# Fitting a minibinder to an ArsR-family regulator

The surface covered by this binder lies mainly along helices near the two ends of the target, an ArsR-family transcriptional regulator from Methanomicrobiaceae. It mixes hydrophobic side chains with polar and charged ones. The binder, 70 residues long, laid two helices against it.

Target sequence: MQIYKYFVVQGRIKLLKALADETRIKIVQCLMDGERCACAIVPAVGKAQPTVSRHLRILEEAGVLESRRAGVNIWYKIRSKQTIQIMEILGIQKIETEVTCEECEHDK

Starting binder: DSSEDELTLSEAIKILKAAAEEFEEMEEDFFEQFEDTDENNEEEAEKIADKMFEAFLEALKAAKEALAKS

Co-folded model of the target and the binder:
Amino acid sequence: MQIYKYFVVQGRIKLLKALADETRIKIVQCLMDGERCACAIVPAVGKAQPTVSRHLRILEEAGVLESRRAGVNIWYKIRSKQTIQIMEILGIQKIETEVTCEECEHDK
Amino acid sequence: DSSEDELTLSEAIKILKAAAEEFEEMEEDFFEQFEDTDENNEEEAEKIADKMFEAFLEALKAAKEALAKS
């Protein structure tokens, strides 16, 4: 059961499939200027919290995002340089938003 | 610099979906190309995957440019 080259290439495919979604692209756009906590991401994307949480998990599992825990809050940032390269090539620009979460900002 | 040169989000997603399917097809070509290689060689497998991804990025750039001309 040794298919290491298969797993590496499948990782790239999983990343591409994770980015092929409108909500997930919006999440990435919100994170292109730095990390944000989950509670700030939800309103910036404009979807229900369970929906955004599911998409965040998909993006993290695909290697697009990584998370860190700070107290009771979870912070996300873009992990893969491949994600940034794709966004730049497609001309997909960051979303600048003033949406913040005061509770998360205290725990940074 | 102009918003008129940007892809719509819908167009970008269509390109990504098509690109993911094409990348999946390239995987079989890569496996055929490496039938005689040491399949346990982590470094060689990763270098090949990186080269495959670079080729994908070039194709993605070409697809975006082609759509902008249409």
């Amino acid at each position: 059961m040794q298919i290491y080259k298969y797993f590496v290439v499948q990782g790239r495919i999983k990343l591409l499939k994770a980015l092929a979604d409108e909500t997930r692209i919006k999440i990435v756009q919100c994170l292109m200027d730095g990390e944000r906590c989950a509670c700030a991401i939800v309103p910036a994307v404009g979807k229900a919290q369970p929906t955004v949480s599911r998409h965040l998990r998909i993006l993290e599992e695909a290697g697009v995002l990584e998370s860190r825990r700070a107290g009771v809050n979870i912070w996300y940032k873009i992990r893969s340089k491949q994600t940034i390269q794709i966004m730049e090539i497609l001309g997909i620009q960051k979303i600048e938003t003033e949406v913040t979460c005061e509770e998360c900002e205290h725990d940074k | 610099d102009s918003s008129e040169d940007e892809l719509t989000l819908s167009e970008a997603i269509k390109i990504l979906k098509a690109a993911a399917e094409e990348f999946e097809e390239m995987e079989e070509d890569f496996f055929e190309q490496f039938e005689d290689t040491d399949e346990n060689n982590e470094e060689e497998a990763e270098k090949i995957a990186d080269k495959m991804f670079e080729a994908f990025l070039e194709a993605l750039k070409a697809a975006k440019e082609a759509l902008a001309k249409s």

All structures were computed, and every effect on binding reflects a model's assessment of the interface rather than a measurement. Each step made substitutions in the template, the best binder up to that point, and was compared with it.

## 1. I13K

When I13K was made, predicted binding stayed put. The binder's lysine met target Ala20, Asp21 and Glu22 just as isoleucine had, forming no salt bridge with the acids. The template was unchanged.

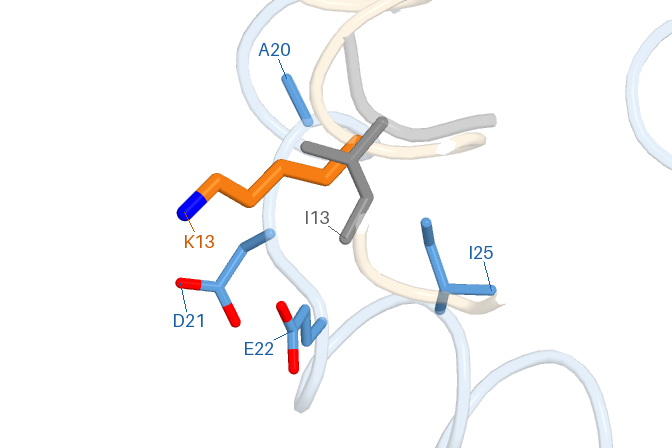
I13K beside target Ala20, Asp21, Glu22 and Ile25, with the old side chain gray, the new one orange and target residues blue. Dashes in these pictures mark polar contacts in a single prediction; the text goes by what most predictions agree on, which may be fewer bonds.

## 2. I13W and F23D

Given I13W and F23D, the model expected diminished binding, and both were discarded. The binder could not be placed reliably. Tryptophan may have crowded target Ala20 to Glu22, or aspartate may have put charge against target Ile13 and Leu16, where phenylalanine had rested.

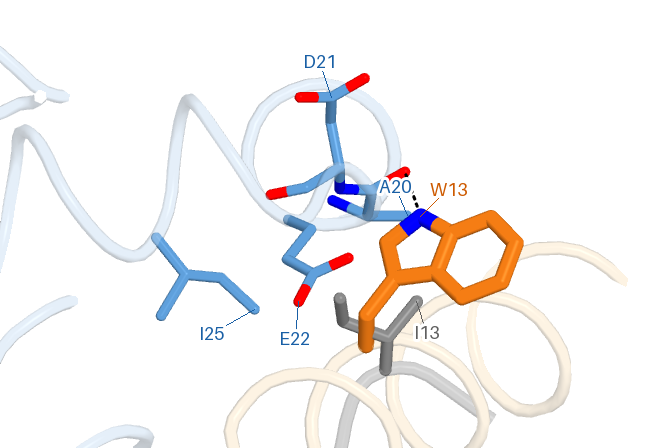
I13W near target Ala20, Asp21, Glu22 and Ile25.

## 3. L57F

Following L57F, the binder was predicted to hold about as tightly as the template, which was retained. The ring added target Gln82 and Ile86 to leucine's partners, Gln85 and Ile89. Binder Phe53 lost touch with Ile86, however, perhaps cancelling the gain.

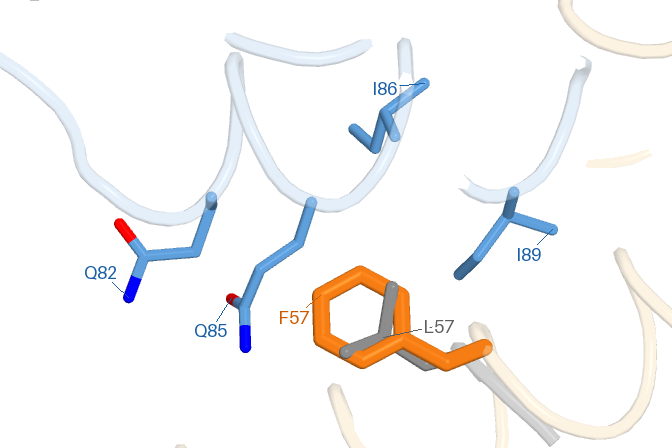
L57F with target Gln82, Gln85, Ile86 and Ile89.

## 4. I13T and F53K

With I13T and F53K, computed binding came out weaker, and neither was kept. Threonine preserved isoleucine's contacts. Phenylalanine had covered target Arg12, Gln82 and Ile86, whereas lysine only grazed Arg12. Lost packing and repulsion between like charges make F53K the likelier cause.

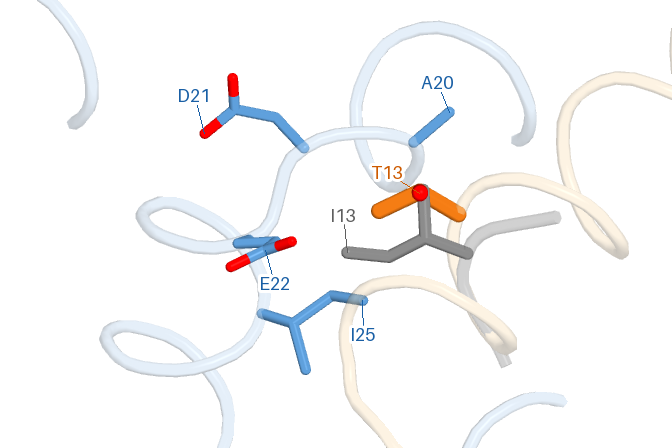
I13T beside target Ala20, Asp21, Glu22 and Ile25.

## 5. K61R

Making K61R left predicted binding level and the template in place. Arginine leaned on target Ile89, which lysine had only brushed, apparently too small a gain to matter.

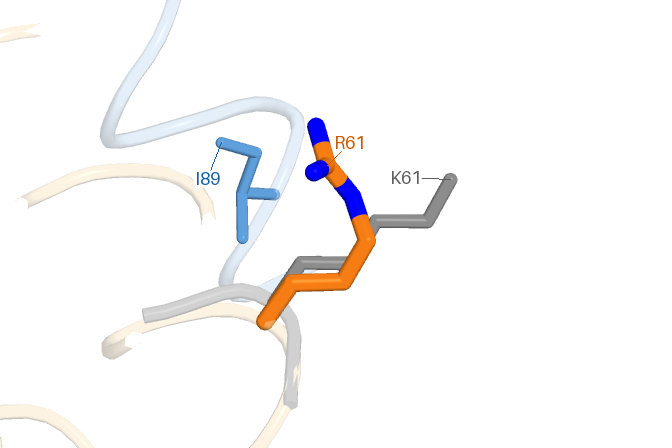
K61R next to target Ile89.

## 6. E24I

Given E24I, the model expected essentially unaltered binding, so the template stood. Isoleucine still touched target Ile13 but gave up the salt bridge to target Lys17, suggesting that this ion pair was dispensable here.

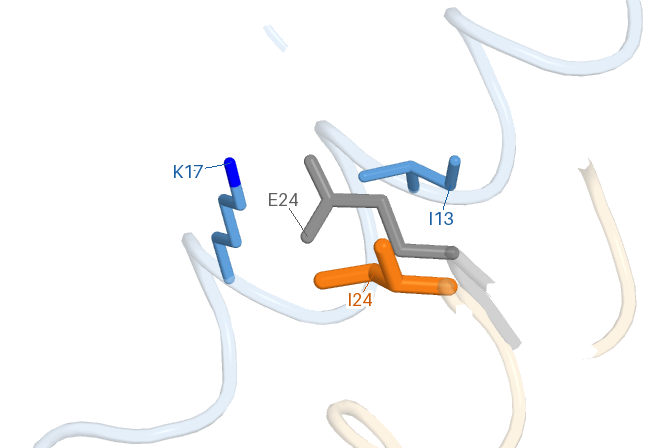
E24I with target Ile13 and Lys17.

## 7. F23Y

Following F23Y, the modelled complex was about as tight as before, and the substitution was not adopted. Tyrosine kept phenylalanine's contacts with target Arg12, Ile13 and Leu16, so this template seemed to accommodate the hydroxyl.

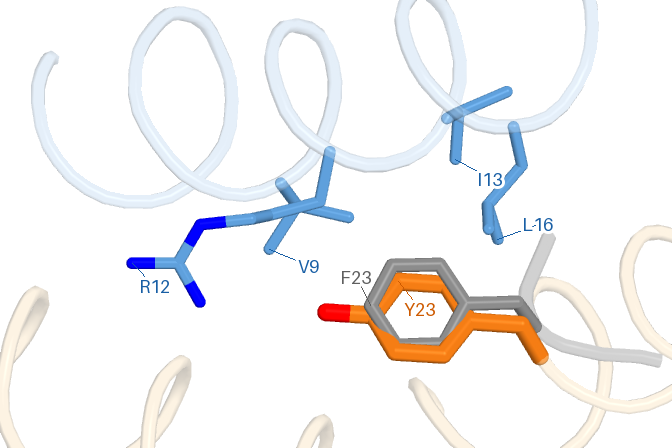
F23Y among target Val9, Arg12, Ile13 and Leu16.

## 8. I15Q, F23S and L60Y

With I15Q, F23S and L60Y, predicted binding came out far weaker, with no dependable placement of the binder. All were dropped. Binder Ile15 and Leu60 had both touched target Leu90, and Phe23 had covered target Ile13 and Leu16. Adding polar groups to all these hydrophobic contacts was plausibly too much, though no single culprit emerged.

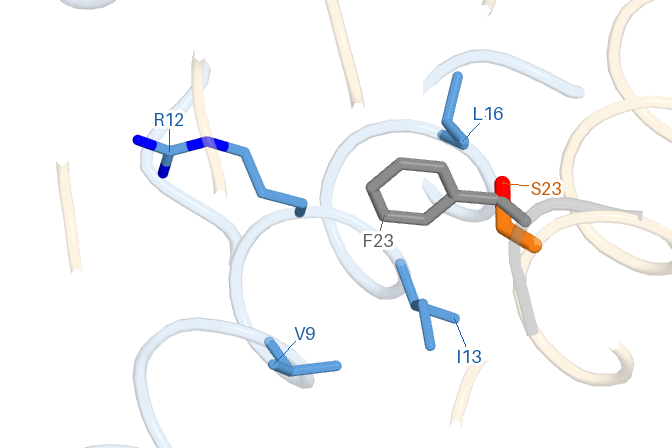
F23S near target Val9, Arg12, Ile13 and Leu16.

## 9. L16V, E27L and L60M

When L16V, E27L and L60M were made, predicted binding fell steeply, and the set was rejected. No reliable complex was obtained. Valine may have fallen short of target Leu19, Ala20 and Leu90, and leucine could not replace glutamate's hydrogen bond to target Gln10. Methionine may also have disturbed packing around target Ile86.

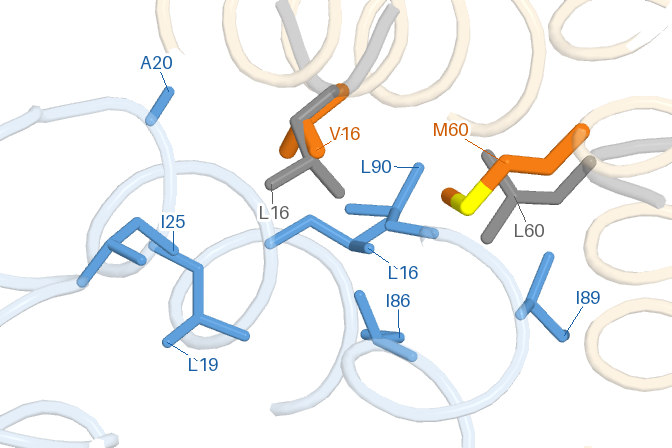
L16V and L60M with target Leu16, Leu19, Ala20, Ile25, Ile86, Ile89 and Leu90.

## 10. A12K, F53M and L57F

Given A12K, F53M and L57F, the model expected greatly improved binding, and this became the template. Alanine had touched only target Ile92. Lysine also reached target Leu90 and hydrogen-bonded to the backbone of Leu90 and Gly91, at a helix end where free carbonyls suit a positive donor.

Methionine kept target Arg12 and Gln82 but released Ile86, which binder Phe57 now covered. Since L57F alone had been neutral, the gain probably required at least one of its companions.

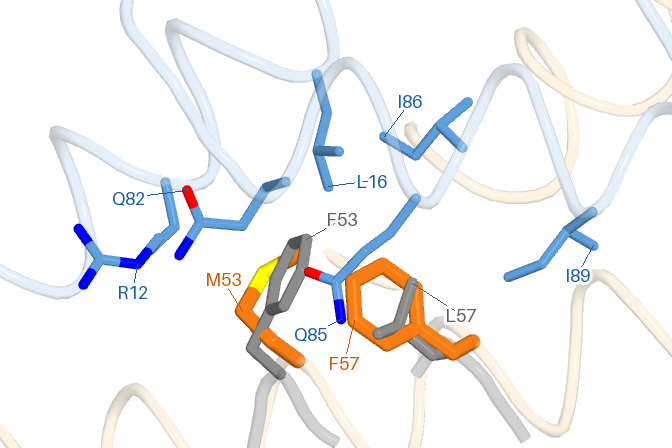
L57F and F53M with target Arg12, Leu16, Gln82, Gln85, Ile86 and Ile89.

## 11. F23Y

Following F23Y, the binder was predicted to hold less tightly than the new template, which kept phenylalanine. Tyrosine added target Arg12 to the contacts with Ile13 and Leu16, while binder Ala49 lost Arg12 and binder Ile48 lost target Lys5. The hydroxyl tolerated in step 7 may have fitted the revised interface less well.

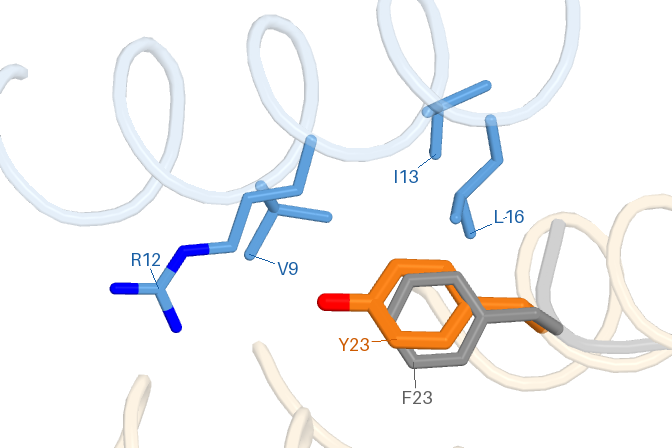
F23Y against target Val9, Arg12, Ile13 and Leu16.

## 12. F34V and K61R

With F34V and K61R, computed binding came out stronger, and both entered the template. Valine kept the backbone hydrogen bond to target Lys5 and newly nestled against Lys5, Tyr6 and Val9, perhaps because a smaller residue allowed a closer approach. Arginine merely retained target Ile89 and had been neutral earlier, which points to valine without isolating it.

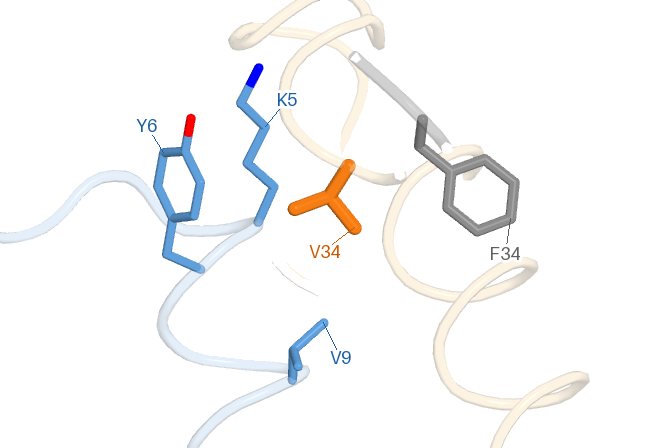
F34V with target Lys5, Tyr6 and Val9, the old binder superimposed on the new pose.

## 13. K17R, L60M and K64M

Making K17R, L60M and K64M lowered predicted binding, and none was retained. Arginine gained a hydrogen bond to the backbone of target Ala20. However, Met60 kept only target Ile89, losing Ile86 and Leu90, and Met64 could not donate lysine's hydrogen bond to the Ile89 backbone. These losses presumably outweighed the gain.

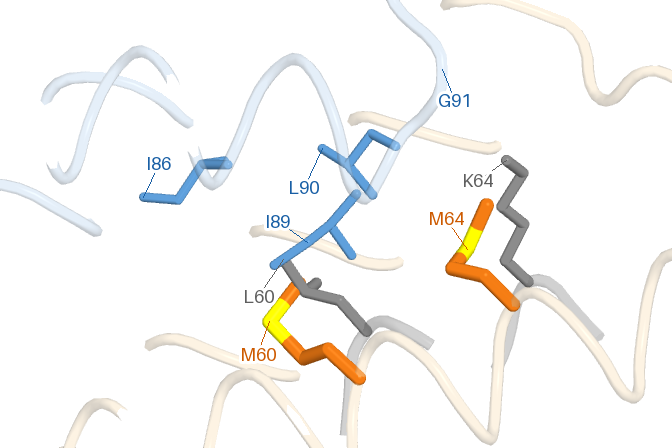
L60M and K64M beside target Ile86, Ile89, Leu90 and Gly91.

## 14. K12M and L16I

Given K12M and L16I, the model expected sharply diminished binding, so both were discarded. Methionine touched only target Ile92, forfeiting the hydrogen bonds to Leu90 and Gly91. Isoleucine kept most of leucine's partners but lost target Ile25. The result was consistent with an important role for lysine's amino group, though L16I could have contributed.

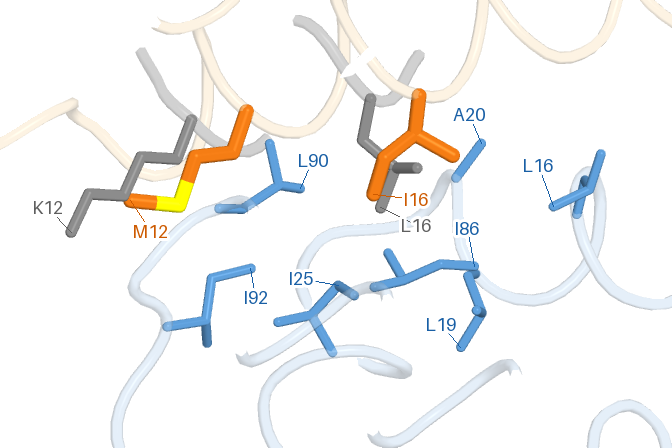
L16I and K12M with target Leu16, Leu19, Ala20, Ile25, Ile86, Leu90 and Ile92.

## 15. E46N and K64I

Following E46N and K64I, the binder was predicted to hold less tightly, and the template stood. Shorter, uncharged asparagine lost glutamate's salt bridge to target Arg12 and hydrogen bond to target Tyr4. Isoleucine still touched target Leu90 but could not bond to the Ile89 backbone. Either loss might explain the decline.

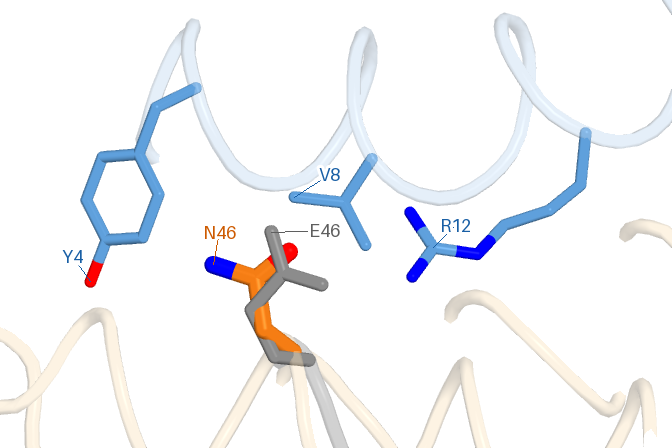
E46N near target Tyr4, Val8 and Arg12.

## 16. A45I

With A45I, computed binding came out stronger, giving a new template. Alanine had reached only target Lys5, whereas isoleucine also met Tyr4 and Val8, taking over packing from binder Glu46. The larger hydrophobic side chain probably filled this space better.

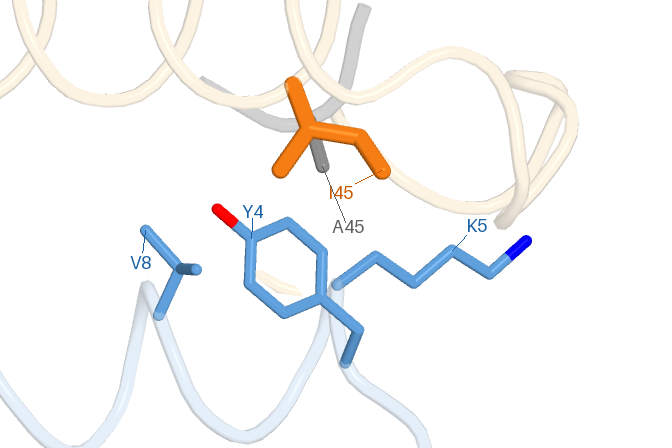
A45I against target Tyr4, Lys5 and Val8.

## 17. E4D

When E4D was made, predicted binding held steady, as did the template. Neither acid made lasting contact with the target from this binder loop.

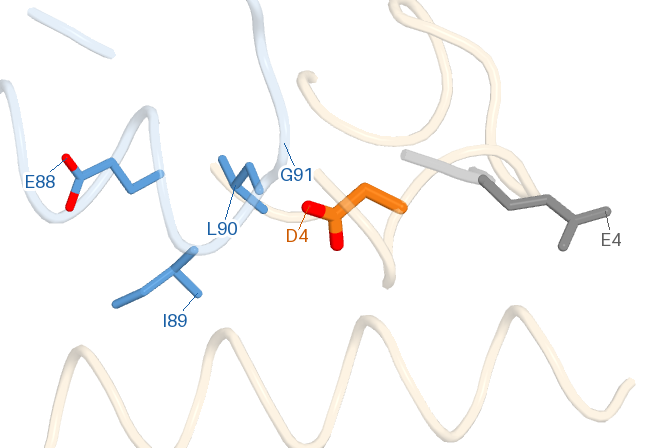
E4D with target Glu88, Ile89, Leu90 and Gly91, the old binder superimposed on the new pose.

## 18. E4D and F23Y

Given E4D and F23Y, the model expected diminished binding, and the pair was dropped. Aspartate only skimmed target Gly91 and had been neutral alone, implicating tyrosine. Its ring added target Arg12 and Ile13 to Leu16, but contacts with target Tyr6, Gln10 and Ile25 disappeared elsewhere, suggesting a small shift in fit.

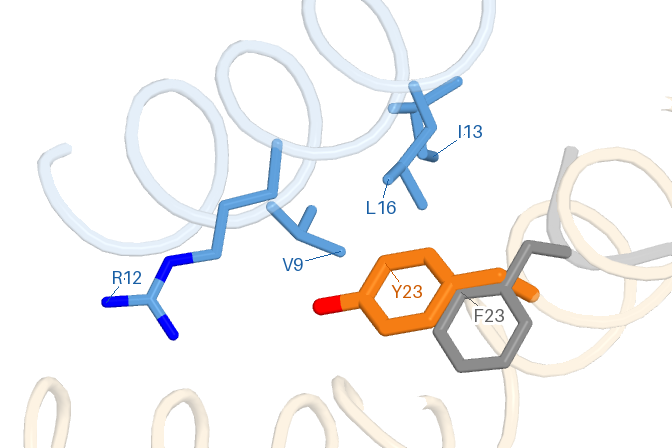
F23Y beside target Val9, Arg12, Ile13 and Leu16.

## 19. E24D

Following E24D, the binder was predicted to hold as tightly as the template, which was retained. The shorter acid still reached target Ile13 and kept the salt bridge to target Lys17.

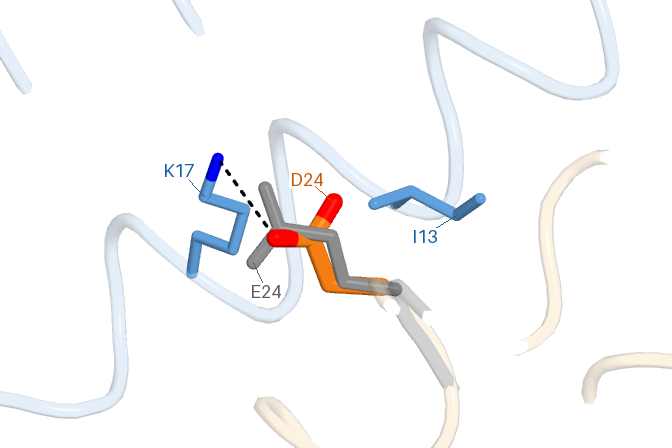
E24D with target Ile13 and Lys17.

## The final design and what the target favors

The best design came from step 16 and carried A12K, F34V, A45I, F53M, L57F and K61R. Its interface was modelled with confidence, and its predicted binding far exceeded that of the starting binder.

Final binder: DSSEDELTLSEKIKILKAAAEEFEEMEEDFFEQVEDTDENNEEEIEKIADKMMEAFFEALRAAKEALAKS

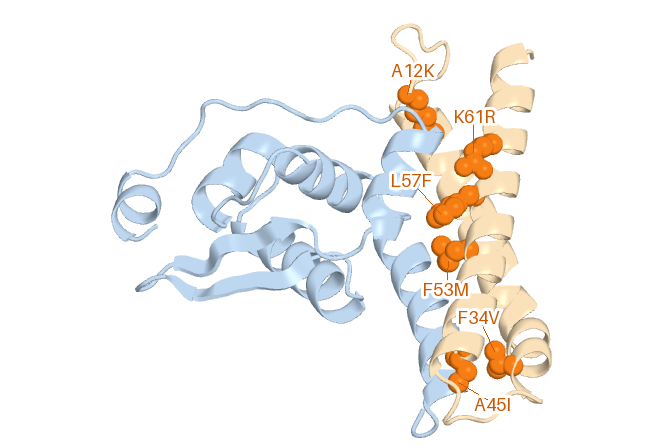
The final complex, with the target pale blue, the binder pale orange and side chains that differ from the start as orange spheres.

The predictions favored hydrophobic cover over target Leu16, Ile86, Ile89 and Leu90, supplied by binder Leu16, Phe23, Met53, Phe56, Phe57 and Leu60. Against the target's first helix, they favored branched aliphatic residues: binder Ile45 beside Tyr4 and Val8, and probably Val34 beside Tyr6 and Val9.

Around this core, they favored well-placed polar groups. Binder Lys12 and Lys64 bonded to the target backbone from Ile89 to Gly91, and binder Glu46 paired with target Arg12. This evidence came from combined substitutions, so the individual contributions remain inferred. Binder positions 4, 13, 24 and 61 tolerated the single substitutions tried.

The predictions argued against small polar residues at binder position 23, lysine at 53, replacing the leucines at 16 and 60, and removing the charges at 12, 46 and 64, although each was tested only alongside other changes. Even tyrosine at 23, harmless at first, was disfavored once the surrounding interface had changed.